Researcher: The target is a helix-turn-helix motif from Pseudomonadota, with the sequence: MCVLINEYENKHYPIEAPDPVEAIKFRMEQQGLTVKDLEPAIGKSNRVYEVLNRKRNLTLPMIRKLHTMFGIPLKSLVGGL

The starting nanobody, numbered sequentially rather than by an antibody scheme, is: DVQLVESGGGVVQPGGSLRLSCVASGYAVSDLSMGWYRQAPGKEREKVAHIMRSGGTNYADSAKGRFTISRDESKNTVYLQMNSLRPEDTAAYYCRAVSHPDYIAYWGQGTLVTVSS

Backbone model:
Amino acid sequence: MCVLINEYENKHYPIEAPDPVEAIKFRMEQQGLTVKDLEPAIGKSNRVYEVLNRKRNLTLPMIRKLHTMFGIPLKSLVGGL
Amino acid sequence: DVQLVESGGGVVQPGGSLRLSCVASGYAVSDLSMGWYRQAPGKEREKVAHIMRSGGTNYADSAKGRFTISRDESKNTVYLQMNSLRPEDTAAYYCRAVSHPDYIAYWGQGTLVTVSS
Repeated sequence: MCVLINEYENKHYPIEAPDPVEAIKFRMEQQGLTVKDLEPAIGKSNRVYEVLNRKRNLTLPMIRKLHTMFGIPLKSLVGGL
Repeated sequence: DVQLVESGGGVVQPGGSLRLSCVASGYAVSDLSMGWYRQAPGKEREKVAHIMRSGGTNYADSAKGRFTISRDESKNTVYLQMNSLRPEDTAAYYCRAVSHPDYIAYWGQGTLVTVSS
């Protein structure tokens, strides 16, 4: 369905508060990162999968490391707080 | 299990062109993010080009403007078109795939590219 009244406006998506998990996944795909690559920021692979599957929340230490290591914007990582 | 088979390497003069192919099996390329890496003798393997599942691409600075990554889903194949080749492009070129949603990397066997007079 095309909404011509709002042709350049994405009314279904918040402009400034993307889902933190989706931001991580996008950066992973953009840089070709694996779960193993995220271990220094998040913890062992099982914890990484829990974060990616939304079974575990990001902590502030994880957010800092994800930002510094992979350049994920802090705004995106804290967007659910 | 994902298998990747590269082809298209060879010897070419400076300024020449080559097209590398990477055929995937065991997984649809539409469910893989894929890329090309290269390793010259005595150097570390480095990313050259990458294509996301959405079709978005990115390139190393050394490749921008000369190399193009593309995907043909009907042949389950990713290509690297290499133009304006230089001697410093001489390397083994490797196809890499990352499967989703498990984020596991797979590598091809490599194909050798030599750029010399």

Modeller: All structures and binding changes here are computed predictions, not laboratory measurements.

Researcher: What is the predicted net effect of M52K, in the binder's CDR2?

Modeller: A large loss in binding. Methionine rests against the target's F26, E29 and Q30, whereas the lysine mutant cannot be placed reliably. A charge may be poorly tolerated beside the F26 ring.

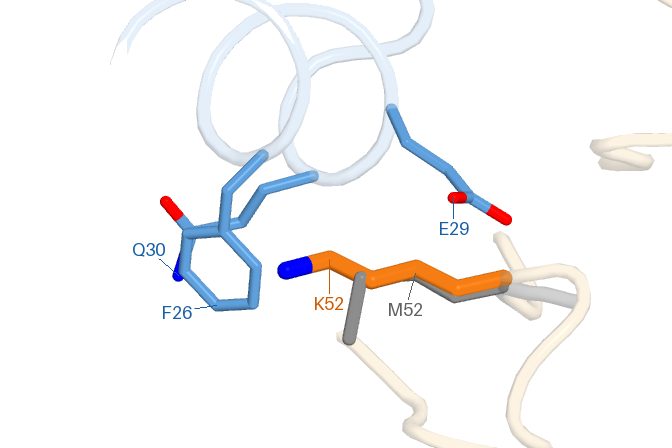
M52K laid onto the baseline pose near F26, E29 and Q30, with the old side chain gray, the new one orange and target residues blue. Here and below, any dashes link polar atoms that lie close in one sampled model; some don't hold up in repeat predictions, and the text doesn't count them.

Researcher: What happens to binding with Y103R, in CDR3?

Modeller: It likely drops sharply. Tyrosine lies against the target's M28, T34, V35 and L52, with a backbone-to-backbone hydrogen bond to V35. Arginine leaves the pose uncertain, and probably suits this largely hydrophobic patch badly.

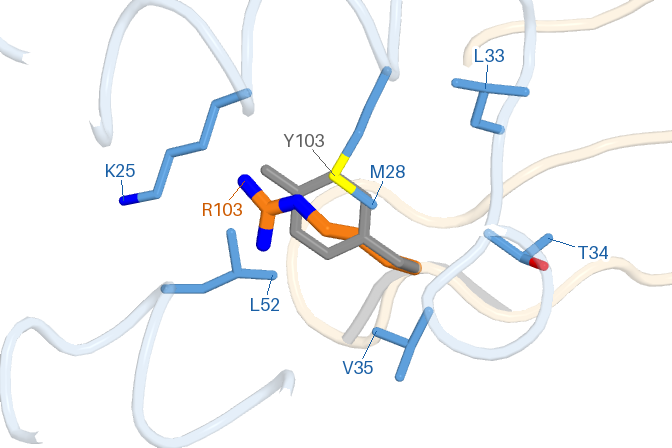
Y103R near the target's M28, T34, V35 and L52.

Researcher: Does R53H, in CDR2, affect binding?

Modeller: It seems to: predicted binding weakens greatly. Histidine still touches and hydrogen-bonds to the target's E29, but arginine's salt bridge is gone. Binder S33 also loses E29, while S54 gains a hydrogen bond to it and V98 reaches target T34. The charge pairing appears hard to replace.

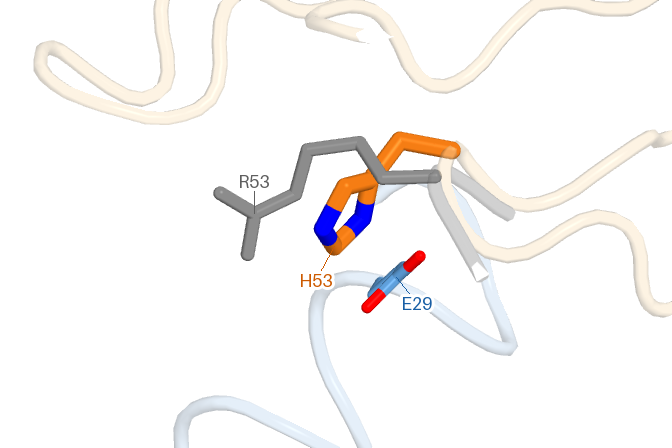
R53H beside the target's E29.

Researcher: Is M52S with Y103E expected to raise affinity?

Modeller: No, predicted affinity falls steeply, with no dependable pose. Serine offers less packing surface and glutamate brings charge to the hydrophobic patch. Either could be responsible.

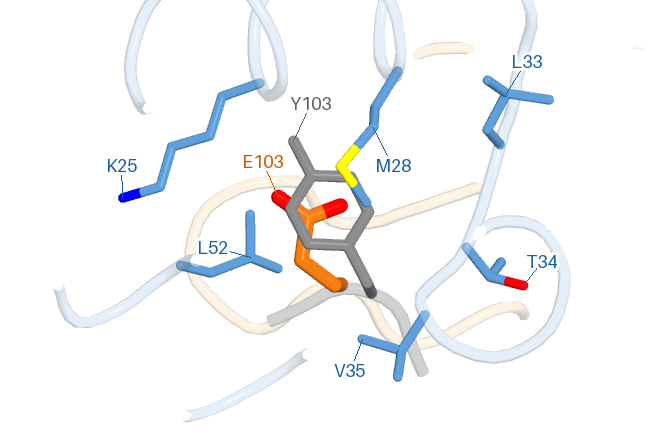
Y103E near the target's M28, T34, V35 and L52.

Researcher: True or false: R96F with A105Q, both in CDR3, would favor binding.

Modeller: False; the pair is predicted to disfavor it strongly. R96 hydrogen-bonds to the backbone of target G32, which phenylalanine's side chain cannot do, and A105 only grazes target T34. The mutant's placement is unclear, and the two effects cannot be separated.

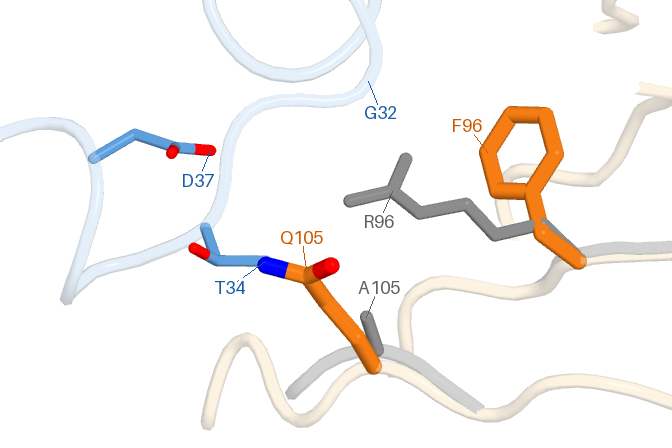
A105Q and R96F laid onto the baseline pose near the target's G32, T34 and D37.

Researcher: If the baseline acquires V98P and Y103L in CDR3, which way does binding move?

Modeller: Far downward, most likely, and no convincing complex emerges. V98 rests on target G32. Proline might distort the binder's loop, or leucine might cover too little of the tyrosine's patch.

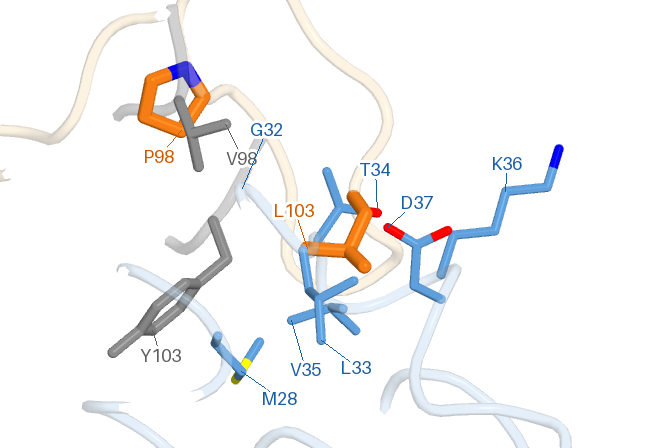
Y103L and V98P laid onto the baseline pose near the target's M28, G32, T34 and V35.

Researcher: What is the net effect of R53H with R96T?

Modeller: A large predicted loss, with the binding mode unresolved. Both the arginine pairing with target E29 and the one reaching G32 are removed. R53H already fares badly alone, so threonine's share is unknown.

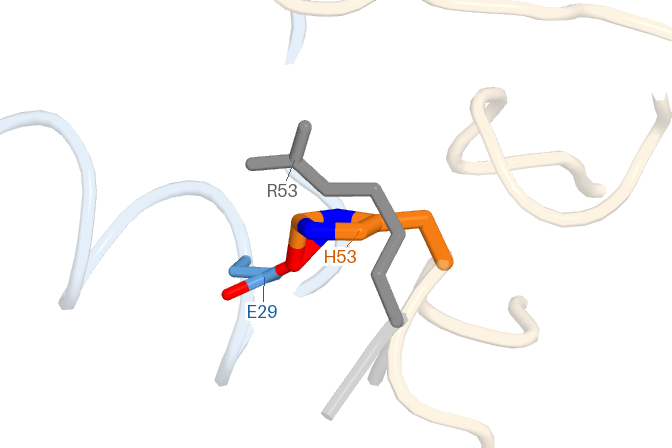
R53H next to the target's E29.

Researcher: What happens with M52L and R96N?

Modeller: Binding likely falls a long way, and the pose becomes doubtful. Leucine keeps position 52 hydrophobic, while asparagine may be too short to reach target G32. Neither can be singled out.

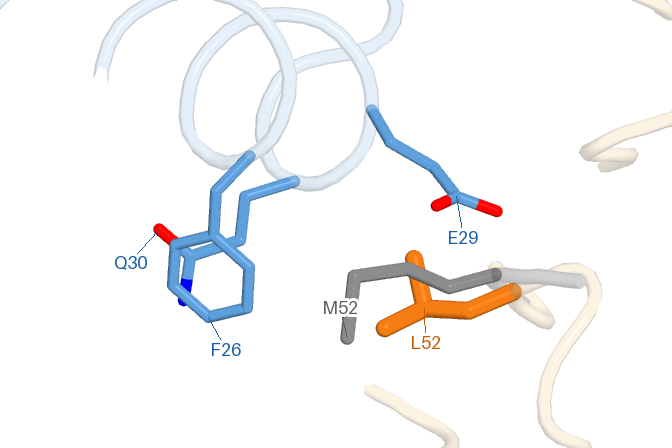
M52L near the target's F26, E29 and Q30.

Researcher: Does S33K, in CDR1, affect binding?

Modeller: Apparently so: modelled binding is much weaker. Lysine keeps serine's contact with target E29 and adds a hydrogen bond to its backbone, but the binder shifts. Binder K47 and H50 lose their hydrogen bonds to the backbone of Q31 and E29, respectively, and M52 leaves Q30. The longer side chain seems to gain its bond at its neighbours' expense.

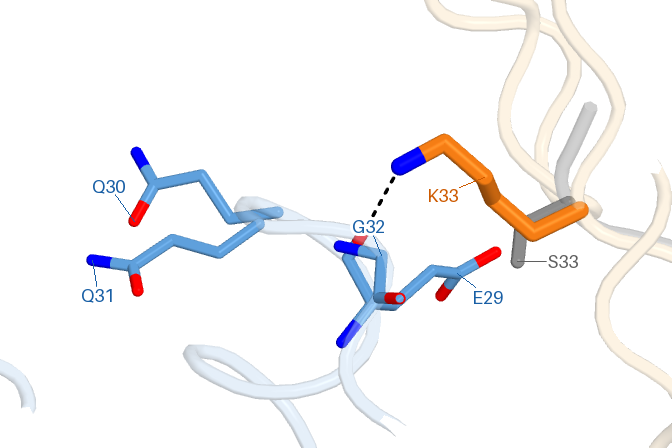
S33K near the target's E29, Q30, Q31 and G32.

Researcher: Is Y103D a predicted gain in affinity?

Modeller: No, a severe loss, with no trustworthy pose. Short, charged aspartate is unlikely to replace the ring against target M28 and V35. Both signs of charge now fare badly here.

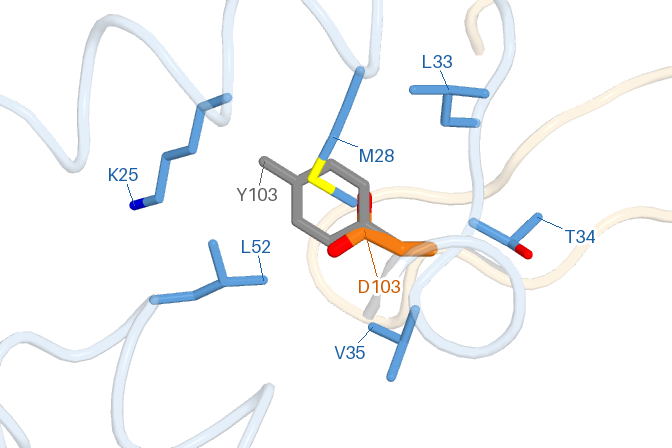
Y103D near the target's M28, T34, V35 and L52.

Researcher: True or false: R96H would favor binding.

Modeller: False; it is expected to hurt badly. Histidine merely brushes target G32 instead of hydrogen-bonding to it, and binder N58 loses its bond to the Q30 backbone. Arginine's reach probably matters.

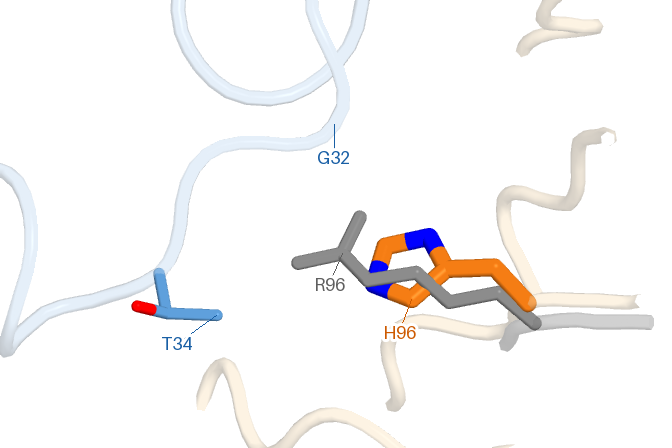
R96H near the target's G32 and T34.

Researcher: Which way would S33R with M52H move binding?

Modeller: Steeply down, most likely, without a settled pose. Arginine may crowd target E29, as lysine seems to, and histidine is more polar than methionine beside F26. Their contributions remain entangled.

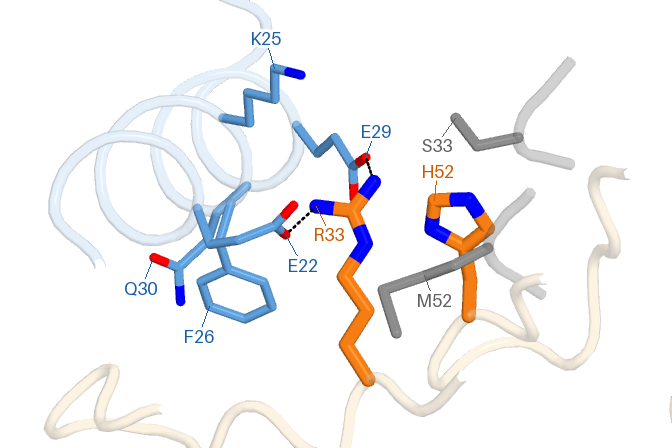
M52H and S33R near the target's K25, F26, E29 and Q30.

Researcher: What is the net effect of N58W, in CDR2?

Modeller: A predicted loss, though milder than the preceding ones. Asparagine hydrogen-bonds to the backbone of target Q30, while tryptophan only leans on that residue. Bulk seems a poor substitute for the bond.

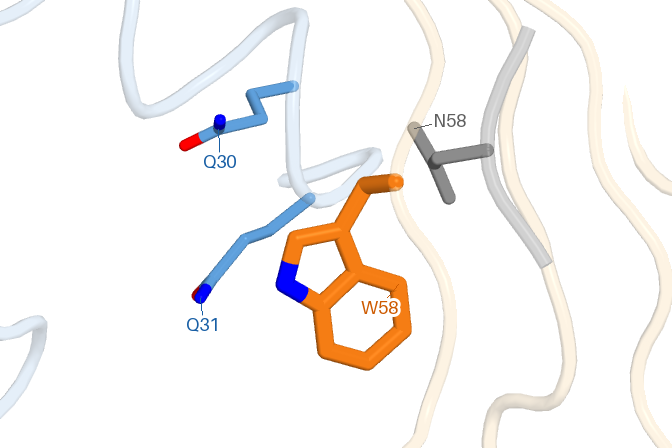
N58W near the target's Q30 and Q31.

Researcher: What happens with Y103W?

Modeller: Binding likely goes up. Tryptophan keeps the target's M28, T34 and V35 contacts, including the backbone bond, and trades L52 for K25 and E29. The broader ring plausibly covers this surface better, even though binder K47 loses its bond to Q31 and V98 leaves G32. This mutant becomes the baseline.

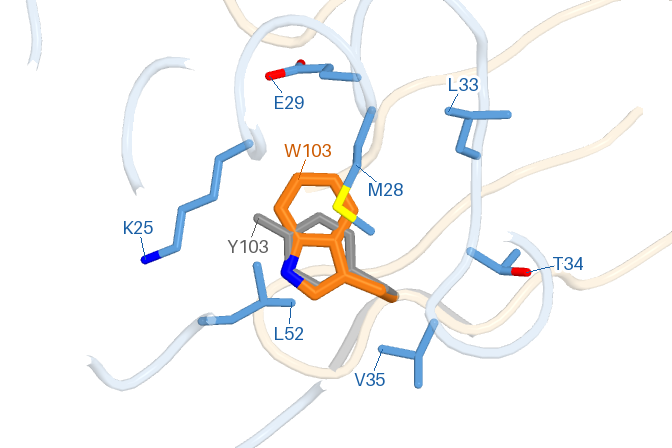
Y103W near the target's K25, M28, E29, T34, V35 and L52.

Researcher: Does R96V affect binding?

Modeller: It seems to: predicted binding drops heavily, and the pose is unreliable. Valine's side chain cannot hydrogen-bond to target G32, which supports the case for a long donor here.

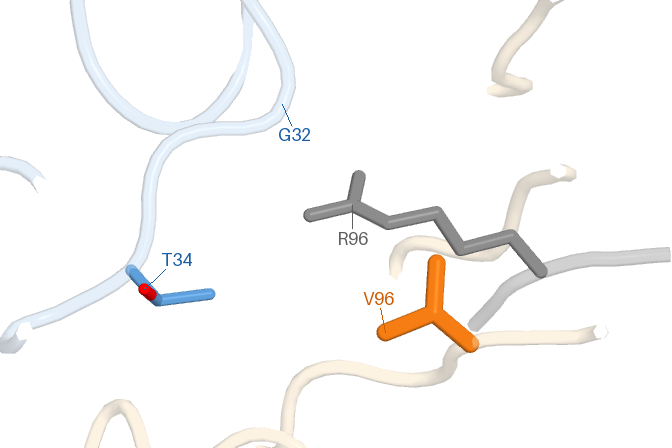
R96V near the target's G32 and T34.

Researcher: Is R53Y with W103Q expected to improve affinity?

Modeller: No, it is predicted to reduce it greatly, leaving no clear binding mode. The pair removes both the charge facing target E29 and the ring over M28 and V35. Either loss might suffice.

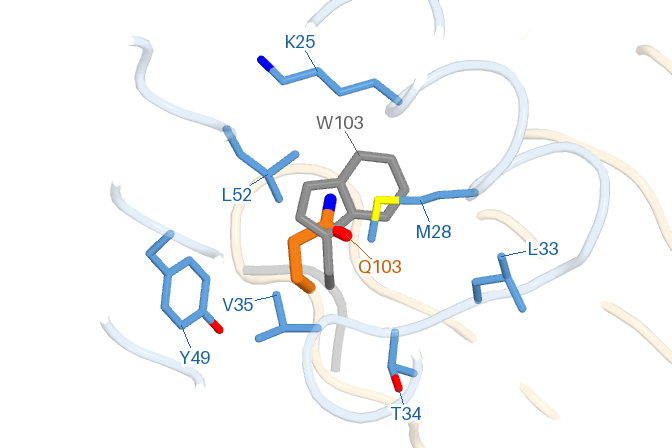
W103Q laid onto the baseline pose near the target's K25, M28, T34 and V35.

Researcher: True or false: H100F with W103F, both in CDR3, would favor binding.

Modeller: False; predicted binding is far weaker. F100 touches target E29 as histidine does. F103 keeps the V35 backbone bond and most packing, swapping E29 for the target's L52, and binder K47 regains Q31. These modest changes do not explain so large a drop.

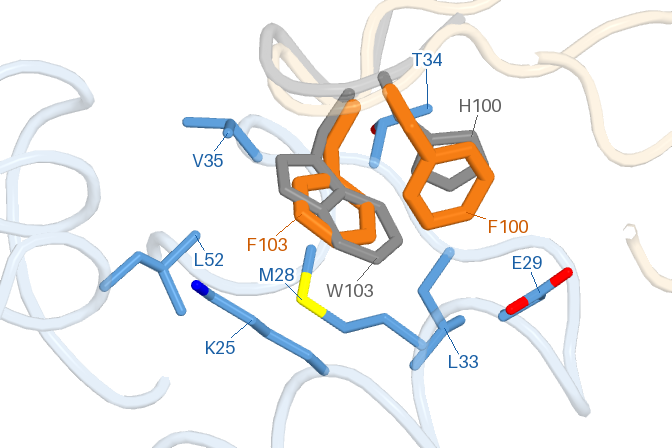
W103F and H100F near the target's K25, M28, E29, T34, V35 and L52.

Researcher: If the baseline acquires M52I in CDR2 and D102R in CDR3, where does binding go?

Modeller: Upward, most likely, and both mutations carry forward. In the baseline, M52 touches target E29 and Q30; isoleucine keeps only E29. R102 holds the same hydrogen bond to target Y49 as aspartate, through its backbone, which probably lets it tolerate the charge reversal. These contacts do not account for the gain, and neither mutation can be credited alone.

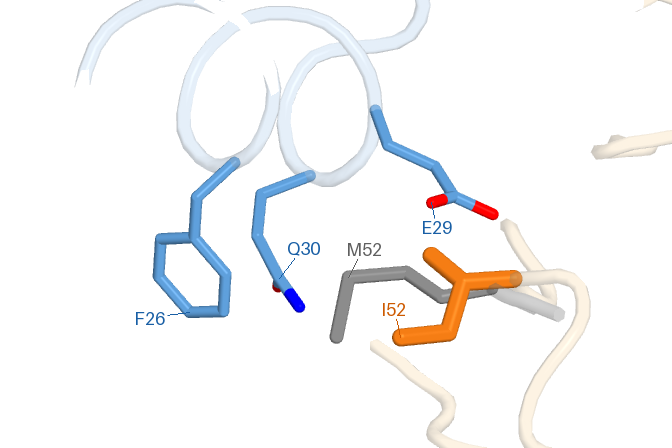
M52I near the target's F26, E29 and Q30.

Researcher: Which design is best overall?

Modeller: The one carrying M52I, D102R and Y103W, with a confidently modelled interface and better predicted binding than the start: DVQLVESGGGVVQPGGSLRLSCVASGYAVSDLSMGWYRQAPGKEREKVAHIIRSGGTNYADSAKGRFTISRDESKNTVYLQMNSLRPEDTAAYYCRAVSHPRWIAYWGQGTLVTVSS

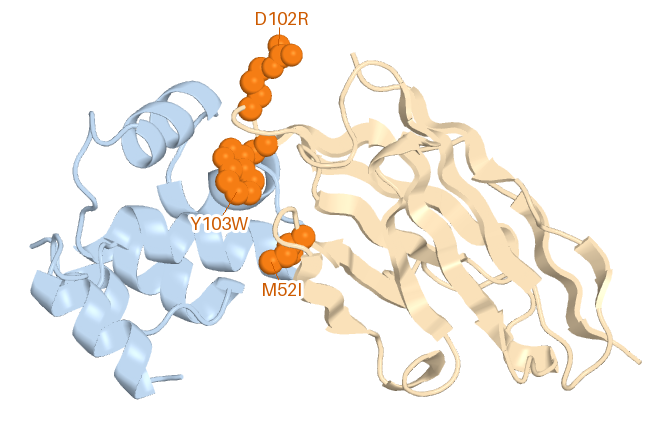
The whole final complex, with the target pale blue, the binder pale orange and side chains that differ from the start as orange spheres.

Researcher: What does this target want from a binder?

Modeller: The predictions favor a large aromatic at binder position 103, with tryptophan the best of those tried, covering the target's K25, M28, E29, T34 and V35 and bonding to the V35 backbone. Around target E29, they favor arginine at 53 for the salt bridge, a small residue at 33 and a hydrophobic one at 52, with H100 alongside.

They also favor hydrogen bonds along the target's backbone from E29 to G32, supplied by binder H50, N58, K47 and R96, although the K47 bond comes and goes. Position 102 holds target Y49 through its backbone, with either aspartate or arginine.

The changes to avoid, on these predictions, are charge at 103, lysine at 33 or 52, shorter replacements for R53 or R96, and trading N58's hydrogen bond for bulk.